# Substitutions in a minibinder for a Pseudoxanthomonas RES domain protein

A lone arginine stands in a loop just beyond an exposed strand, on a surface otherwise rich in leucine, proline and threonine. That surface is our site, and it belongs to a RES domain-containing protein from Pseudoxanthomonas.

Here is the target, possibly one domain of the full protein: MSPALTAYSVTAGPAPTQTLALTVRPARWTSGATPVIYASEHAAAALLEYRAHLQSSPTEDLKLLQLQLPEAAVHELELGPDLPWRERPYREDVQALGDAWLARGNTLVARVPSSLIPHEYNLLINPQHPLFAQVQYAPTVAFRLDQRLG

And here is our starting minibinder, 88 residues long: GKMKKAIRKLKEALDSGKLAKNLGLSPEQVKQIKAALDELDEDIDDDDDDAYLTLYIYRTPGGQILFNLPVSPRSGDSSLKKFLFSSQ

Co-folded model of the target and the binder:
């Protein structure tokens, strides 16, 4: 049983008080067959994930989204030593791991390595897990990306 | 294409009941989201292989639930579907 966690993500645009983004598209760890939430263990990592997908500096305020997860077991995806999970375009065999975790439904959270920073991790959150009803939404925090970051 | 598949998958997840229960969505709100997805399905171009669907759900301090279905722009347009829910 892991202690309570805060999961972070970054988005642009106007921020209502609490926000949730469900991914229903192909991504690194899931095929899009089942809705999932991607987030990061740390706010800085969430910003890096957002920044890595931009081709130019954002011109609008950013919002730091915060999900307060209840105390729950965290699944570590079992990566074979030779699985090329960092590759792009995203691989179906890598996506099958996240899909299998979603299908089993055993844990609210799965932890996966970051492709951006060694020793950093991202979180997959299953919105269909029964414990998701206990997730709390911290108020979003507005900020601007410092121009020195791009 | 991929967008129409994503719409179908999200409707299936909403129909399962687990997602709606966890998000605190009433049957009326589920119906409204599905209607918005049907409208989007009629509007999208199947030739856009890079289009993506994300469902944003917002909770206000008063307990209201709102949602957006942002999609990739098509033909230079940006489409944003927004629906206002009353509290349950």
């Amino acid at each position: 049983m892991s202690p309570a966690l805060t999961a972070y993500s970054v988005t642009a645009g106007p921020a209502p008080t609490q926000t949730l983004a469900l991914t229903v598209r192909p991504a690194r760890w899931t095929s899009g067959a089942t809705p999932v939430i991607y987030a990061s263990e740390h706010a800085a990592a969430a910003l890096l994930e957002y920044r890595a997908h931009l081709q130019s500096s954002p011109t609008e305020d950013l919002k730091l989204l915060q999900l307060q997860l209840p105390e729950a077991a965290v699944h570590e995806l079992e990566l074979g030593p030779d699985l090329p999970w960092r590759e792009r375009p995203y691989r179906e065999d890598v996506q099958a791991l996240g899909d299998a975790w979603l299908a089993r439904g055993n844990t609210l959270v799965a932890r996966v390595p970051s492709s951006l920073i060694p020793h950093e991790y991202n979180l997959l959150i299953n919105p269909q897990h029964p414990l998701f009803a206990q997730v709390q939404y911290a108020p979003t925090v507005a900020f601007r990306l410092d121009q020195r970051l791009g | 294409g991929k967008m129409k598949k994503a719409i179908r998958k999200l409707k299936e997840a909403l129909d399962s009941g687990k997602l709606a229960k966890n998000l605190g969505l009433s049957p009326e709100q589920v119906k409204q989201i599905k209607a918005a997805l049907d409208e989007l399905d009629e509007d999208i171009d199947d030739d856009d292989d890079d289009a993506y669907l994300t469902l944003y759900i917002y909770r206000t301090p008063g307990g209201q639930i709102l949602f957006n279905l942002p999609v990739s722009p098509r033909s230079g347009d940006s489409s944003l579907k927004k629906f206002l829910f009353s509290s349950q």

All structures and binding effects here are computed, and none has been checked by experiment.

The binder lays its first strand along the target's, pairing backbones at target Gln18, Leu20 and Leu22. Its first helix lies against target Ala33 and Pro35, and its second against the stretch from Pro127 to Phe132. We compare each mutant with the parent, meaning the best design so far.

## p.Leu10Val

With p.Leu10Val, predicted binding is weaker. Binder Leu10, in the first helix, only grazes target Val24 and Pro35, while valine rests against Val24. Those contacts hardly explain the loss, though valine's branched side chain may suit the helix less well. We keep the starting design.

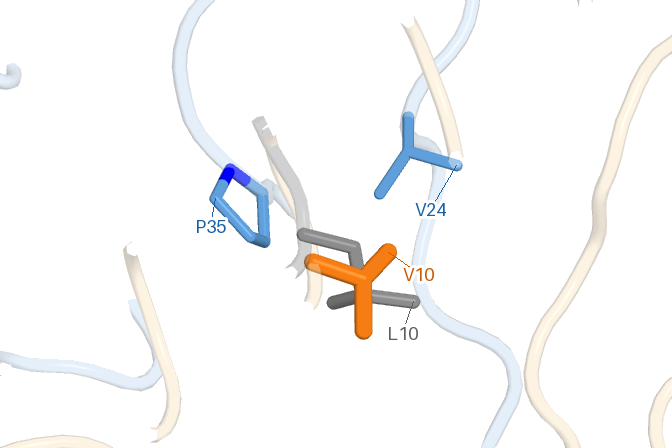
Here is p.Leu10Val, with the old side chain gray, the new one orange, and target Val24 and Pro35 blue. These views use one predicted model apiece and draw its polar contacts as dashes; the text goes by what most predictions agree on, which may be fewer bonds.

## p.Lys9Asn/p.Leu23Val/p.Arg59Phe

The combination p.Lys9Asn/p.Leu23Val/p.Arg59Phe is predicted to improve binding. In the first helix, Asn9 keeps lysine's contact with target Ala33 and adds a hydrogen bond to the Gly32 backbone. In the second, Val23 settles against target Leu20, which leucine only brushed. On the strand, Phe59 retains arginine's backbone pairing with target Gln18 and contact with Tyr137, and now also leans on Gln18.

Any of these could help, and we cannot separate them. All three enter the new parent.

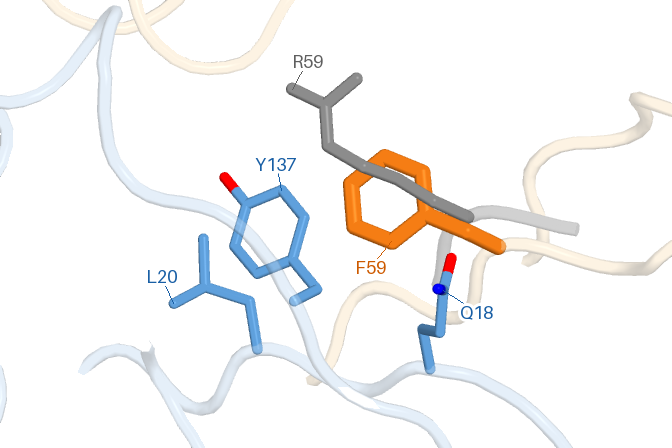
The substitution p.Arg59Phe appears beside target Gln18, Leu20 and Tyr137.

## p.Ala6Leu

The modelled interface improves with p.Ala6Leu. Alanine in the first helix touches target Val24, whereas leucine reaches Pro26 and Gly32. Binder Leu53 also gains backbone hydrogen bonds to target Val24 and to Arg25, our lone arginine. The larger nonpolar side chain plausibly fills space against this target loop and steadies the pairing nearby. We carry Leu6 forward.

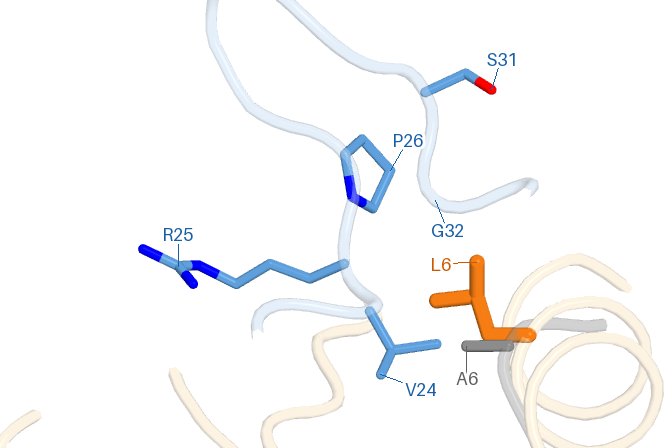
Target Val24, Arg25, Pro26, Ser31 and Gly32 surround p.Ala6Leu.

## p.Asn22Met/p.Tyr56Val/p.Phe83Leu

Predicted binding is far weaker for p.Asn22Met/p.Tyr56Val/p.Phe83Leu. In the parent's second helix, Asn22 hydrogen-bonds to the backbone of target Pro127 and His129 and rests on Phe132. Binder Tyr56 lies against target Ala21, and Phe83, in the fourth helix, has no lasting contact.

The mutant cannot be placed reliably on the target. Methionine lacks asparagine's hydrogen-bonding amide, which makes it a suspect, but it does not come alone. The parent stays.

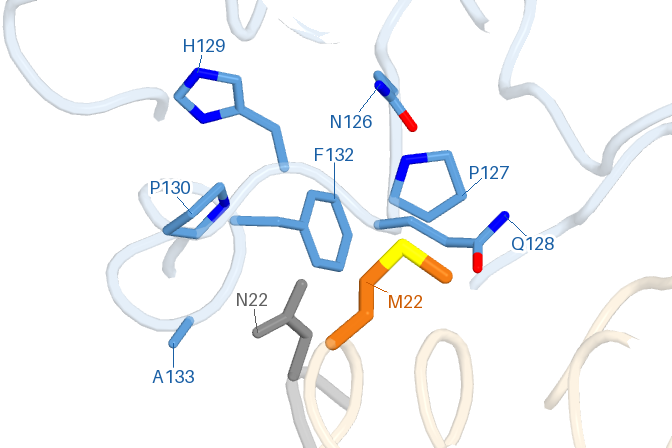
Overlaid on the parent's pose, p.Asn22Met is shown near target Pro127, His129 and Phe132.

## p.Phe59Gln/p.Asp77Arg

The pair p.Phe59Gln/p.Asp77Arg is predicted to be strongly damaging, and we drop it. Gln59 keeps the backbone pairing with target Gln18 and adds a hydrogen bond to Thr17, but gives up the ring's packing against Gln18 and Tyr137. Binder Leu53 also loses its bond to target Arg25. Loop position 77 makes no stable contact either way, so the missing ring seems the likelier cause.

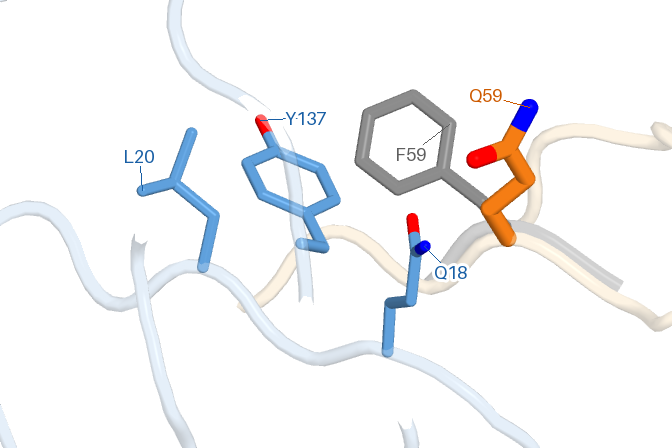
We see p.Phe59Gln with target Gln18, Leu20 and Tyr137.

## p.Ala51Val/p.Tyr52Thr

For p.Ala51Val/p.Tyr52Thr, predicted binding is stronger. Both lie in the loop leading into the binder's strand. Val51 sits against target Pro26, which alanine scarcely reached, and Thr52 preserves tyrosine's contact with Arg25. Farther along, binder Thr54, Tyr58 and Pro61 pick up target Ala21, Thr17 and Pro16, respectively.

Perhaps the altered loop seats the whole strand better. The credit goes to the pair, and both join the parent.

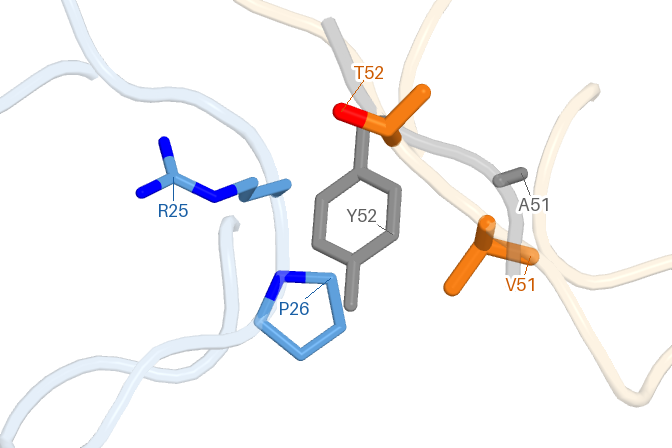
The pair p.Ala51Val/p.Tyr52Thr is drawn with target Arg25 and Pro26.

## p.Leu6Ala/p.Leu19Met/p.Asp49Gly

The modelled interface deteriorates sharply with p.Leu6Ala/p.Leu19Met/p.Asp49Gly. The parent's Leu6 now spans target Val24, Pro26 and Gly32, while alanine merely skims Val24. Met19, in the second helix, keeps leucine's contacts with target Leu22 and Pro127 and adds Pro35. Loop position 49 has no persistent partner before or after, and binder Ser16 loses its hydrogen bond to target Gln128. Lost packing at position 6 is a plausible cause, and we retain the parent.

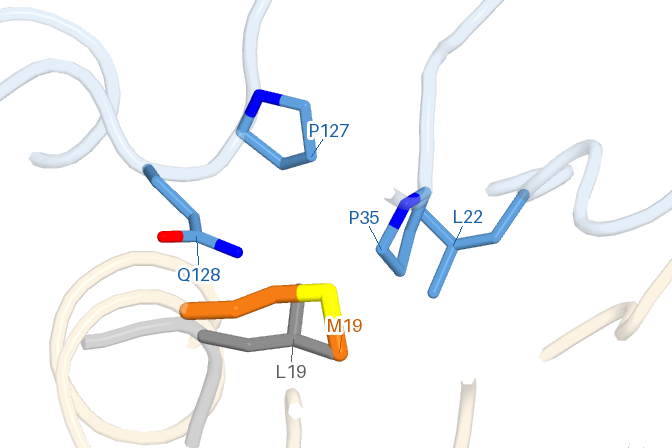
Target Leu22, Pro35, Pro127 and Gln128 frame p.Leu19Met.

## p.Asn9Ala/p.Tyr58Phe/p.Gln88Glu

Together, p.Asn9Ala/p.Tyr58Phe/p.Gln88Glu are predicted to impair binding greatly. Ala9 still touches target Ala33 but loses the hydrogen bond to Gly32. On the strand, Phe58 keeps target Thr19 and trades Thr17 for Ala15 and Pro16. The binder's terminal residue 88 has no regular contact in either form. Removing the amide at 9 or the hydroxyl at 58 could each matter, and none of these substitutions is kept.

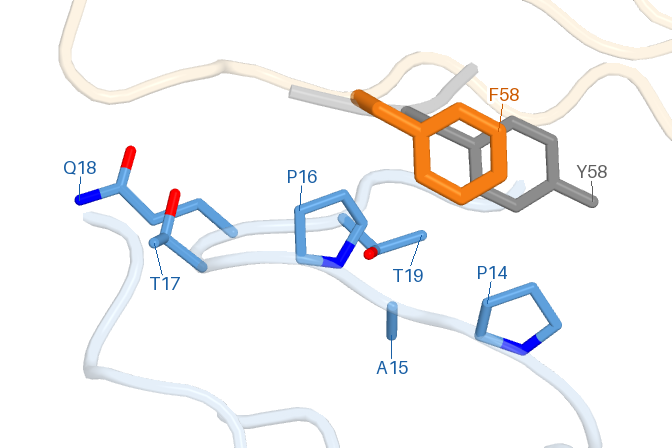
This view shows p.Tyr58Phe along target Pro14 through Thr19.

## p.Leu6Arg/p.Lys18Met/p.Leu55Arg

With p.Leu6Arg/p.Lys18Met/p.Leu55Arg, predicted binding is much weaker, and the binder adopts a different pose. Arg6 meets target Val24 and Arg25, leaving Pro26 and Gly32. Met18, in the second helix, touches target Gln128 as lysine did. Arg55 loses both the backbone pairing and the packing that leucine had with target Leu22. Charged side chains probably fit these largely nonpolar spots poorly. The parent stands.

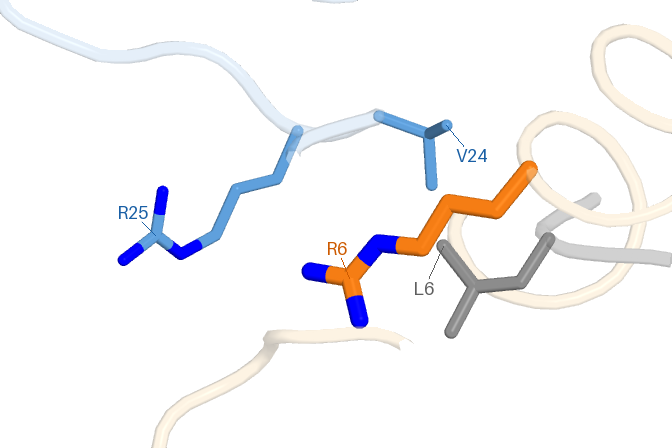
Here p.Leu6Arg appears with target Val24 and Arg25, the parent superimposed on the new pose.

## p.Leu10Met/p.Ile57Leu/p.Tyr58Leu

The mutant p.Leu10Met/p.Ile57Leu/p.Tyr58Leu is predicted to impair binding severely, and we set it aside. Met10 only brushes target Leu22 and Val24, where this parent's leucine rests on Val24. Leu57 keeps the backbone pairing with target Leu20 and adds contact with Leu22. Leu58 keeps target Thr19 but exchanges Thr17 for Pro16 and Gln18. Meanwhile, binder Leu53 loses its backbone bonds to target Val24 and Arg25, which may outweigh the new packing.

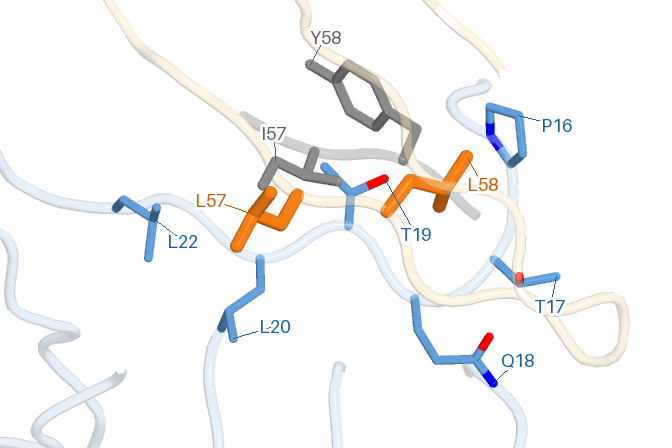
The substitutions p.Ile57Leu/p.Tyr58Leu are shown with target Pro16 through Leu20, and Leu22.

## p.Leu6Gln/p.Leu55Ala/p.Phe59Asn

Under p.Leu6Gln/p.Leu55Ala/p.Phe59Asn, the modelled interface deteriorates badly and the pose shifts. Gln6 touches target Val24 and Arg25 but no longer Pro26 or Gly32. Ala55 still contacts target Leu22, without the backbone pairing, and Asn59 loses phenylalanine's hold on Gln18 and Leu20. Three large nonpolar side chains vanish at once, so we cannot apportion the damage. We stay with the parent.

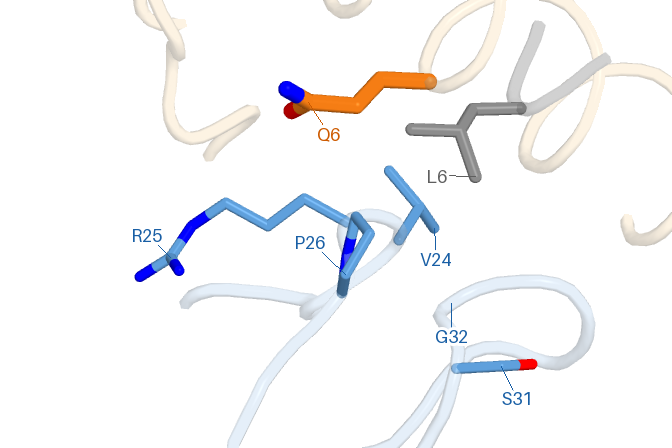
We look at p.Leu6Gln among target Val24, Arg25, Pro26, Ser31 and Gly32.

## p.Leu6Ala/p.Leu19Met

The pair p.Leu6Ala/p.Leu19Met is predicted to be highly damaging, even with binder Asp49 intact. Ala6 contacts target Val24 but falls short of Pro26 and Gly32. Met19 again adds target Pro35 to Leu22 and Pro127. The hydrogen bonds from binder Ser16 to target Gln128 and from binder Leu53 to target Arg25 disappear. Neither substitution goes forward.

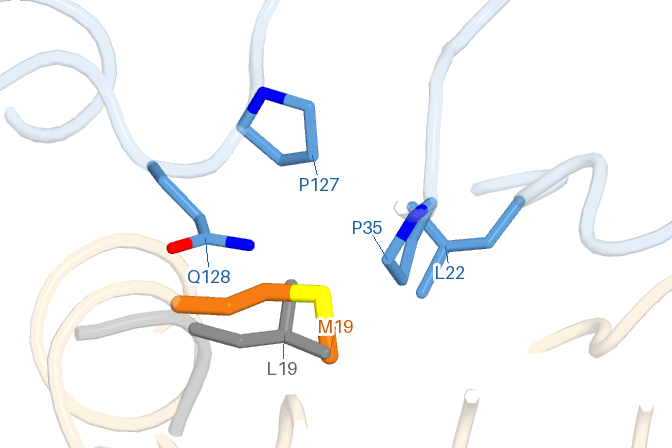
From this pair, p.Leu19Met is drawn with target Leu22, Pro35, Pro127 and Gln128.

## p.Leu19Met

Alone, p.Leu19Met is predicted to be tolerated, scarcely differing from the parent, which we keep. Methionine, flexible and nonpolar, covers target Leu22 and Pro127 as leucine does, and its extra reach to Pro35 brings no evident benefit. This points to p.Leu6Ala as the source of the preceding loss, at least alongside Met19.

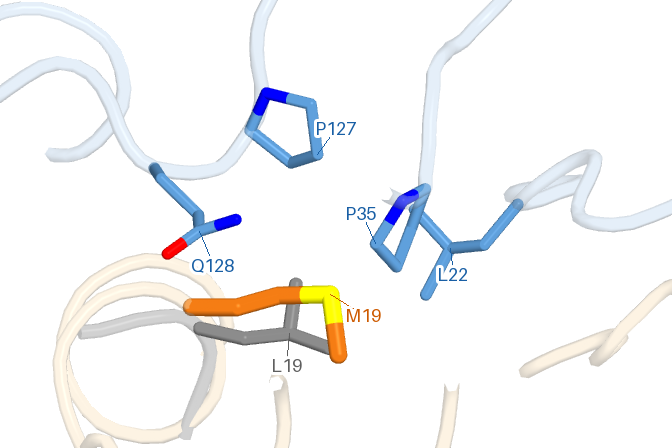
The single substitution p.Leu19Met sits by target Leu22, Pro35, Pro127 and Gln128.

## p.Asn22Gln/p.Leu55Ile/p.Phe59Ile

Predicted binding becomes far weaker with p.Asn22Gln/p.Leu55Ile/p.Phe59Ile, so the parent remains. No trustworthy pose emerges, leaving only the old contacts to reason from. Glutamine's extra length may carry its amide past the backbone of target Pro127 and His129. The isoleucines change the shapes offered to target Leu22, and to Gln18 and Leu20. Preserving broad chemical character is evidently not enough in this combination.

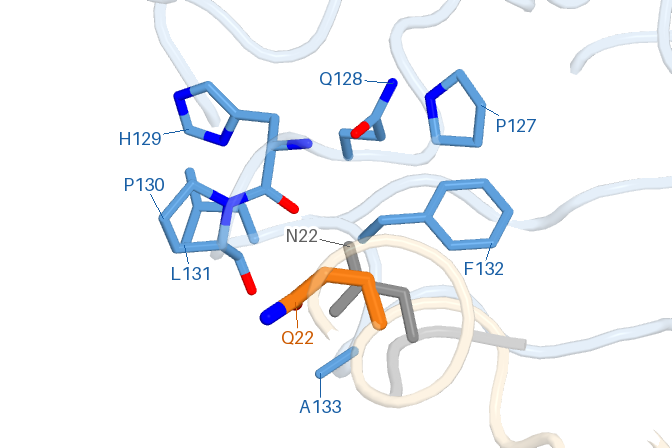
Target Pro127 through Ala133 accompany p.Asn22Gln.

## p.Asn22Asp/p.Ile57Arg/p.Phe59Leu

The set p.Asn22Asp/p.Ile57Arg/p.Phe59Leu is predicted to be severely damaging, and its placement is also uncertain. Aspartate cannot donate hydrogen bonds to the target backbone as asparagine can. Arg57 brings a charge to where isoleucine pairs with target Leu20, and Leu59 removes the ring beside Gln18 and Leu20. Each is a possible cause, and we discard the set.

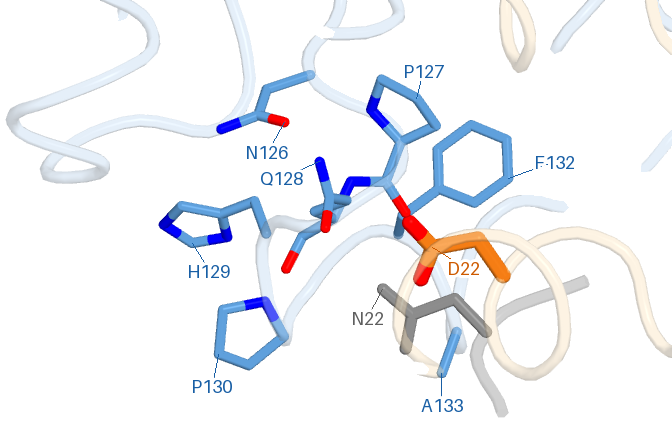
Placed on the parent's pose, p.Asn22Asp appears near target Pro127, His129 and Phe132.

## p.Leu10Met

By itself, p.Leu10Met makes predicted binding much weaker, and it is not adopted. Methionine rests on target Val24 just as leucine does, but binder Leu53 loses its packing against Val24 and its backbone bond to Arg25. Binder Tyr58 moves from target Thr17 to Pro16. The longer side chain may disturb how helix and loop share Val24. It could also account for the earlier loss with p.Ile57Leu/p.Tyr58Leu, leaving those two unjudged.

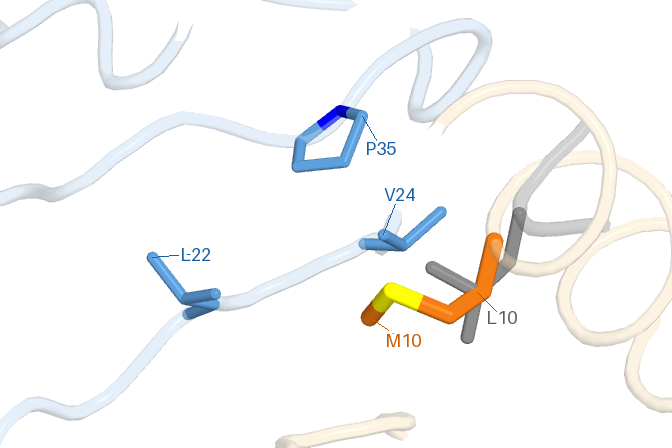
Here p.Leu10Met is shown with target Leu22, Val24 and Pro35.

## What this target asks of a binder

Our best design is p.Ala6Leu/p.Lys9Asn/p.Leu23Val/p.Ala51Val/p.Tyr52Thr/p.Arg59Phe. Its interface is modelled with confidence, and its predicted binding is far stronger than at the start.

Its sequence is: GKMKKLIRNLKEALDSGKLAKNVGLSPEQVKQIKAALDELDEDIDDDDDDVTLTLYIYFTPGGQILFNLPVSPRSGDSSLKKFLFSSQ

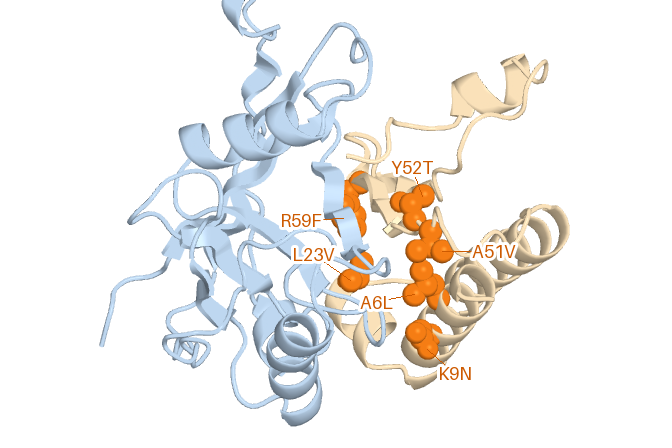
The whole complex shows the target in pale blue and the binder in pale orange, with side chains that differ from the start as orange spheres.

The predictions favor a continuous backbone pairing, from binder Leu53, Leu55, Ile57 and Phe59 to the target stretch between Gln18 and Arg25. They favor leucine at 55, an aromatic ring at 59 and compact Val51 and Thr52 in the preceding loop, although that evidence comes from combined substitutions.

The clearest preferences lie in the binder's first helix: a large nonpolar side chain at 6 to reach target Pro26 and Gly32, and leucine over valine or methionine at 10. In the second helix, position 19 accepts leucine or methionine, and Val23 covers target Leu20. Short amides at binder 9 and 22 appear suited to the exposed target backbone, though neither is tested alone.

The models argue against shrinking position 6, putting polar or charged side chains at 6, 55, 57 or 59, and replacing Asn22. Watch binder Leu53 as well, because several mutants that gain contacts elsewhere lose its bond to target Arg25 and are predicted to bind much more weakly.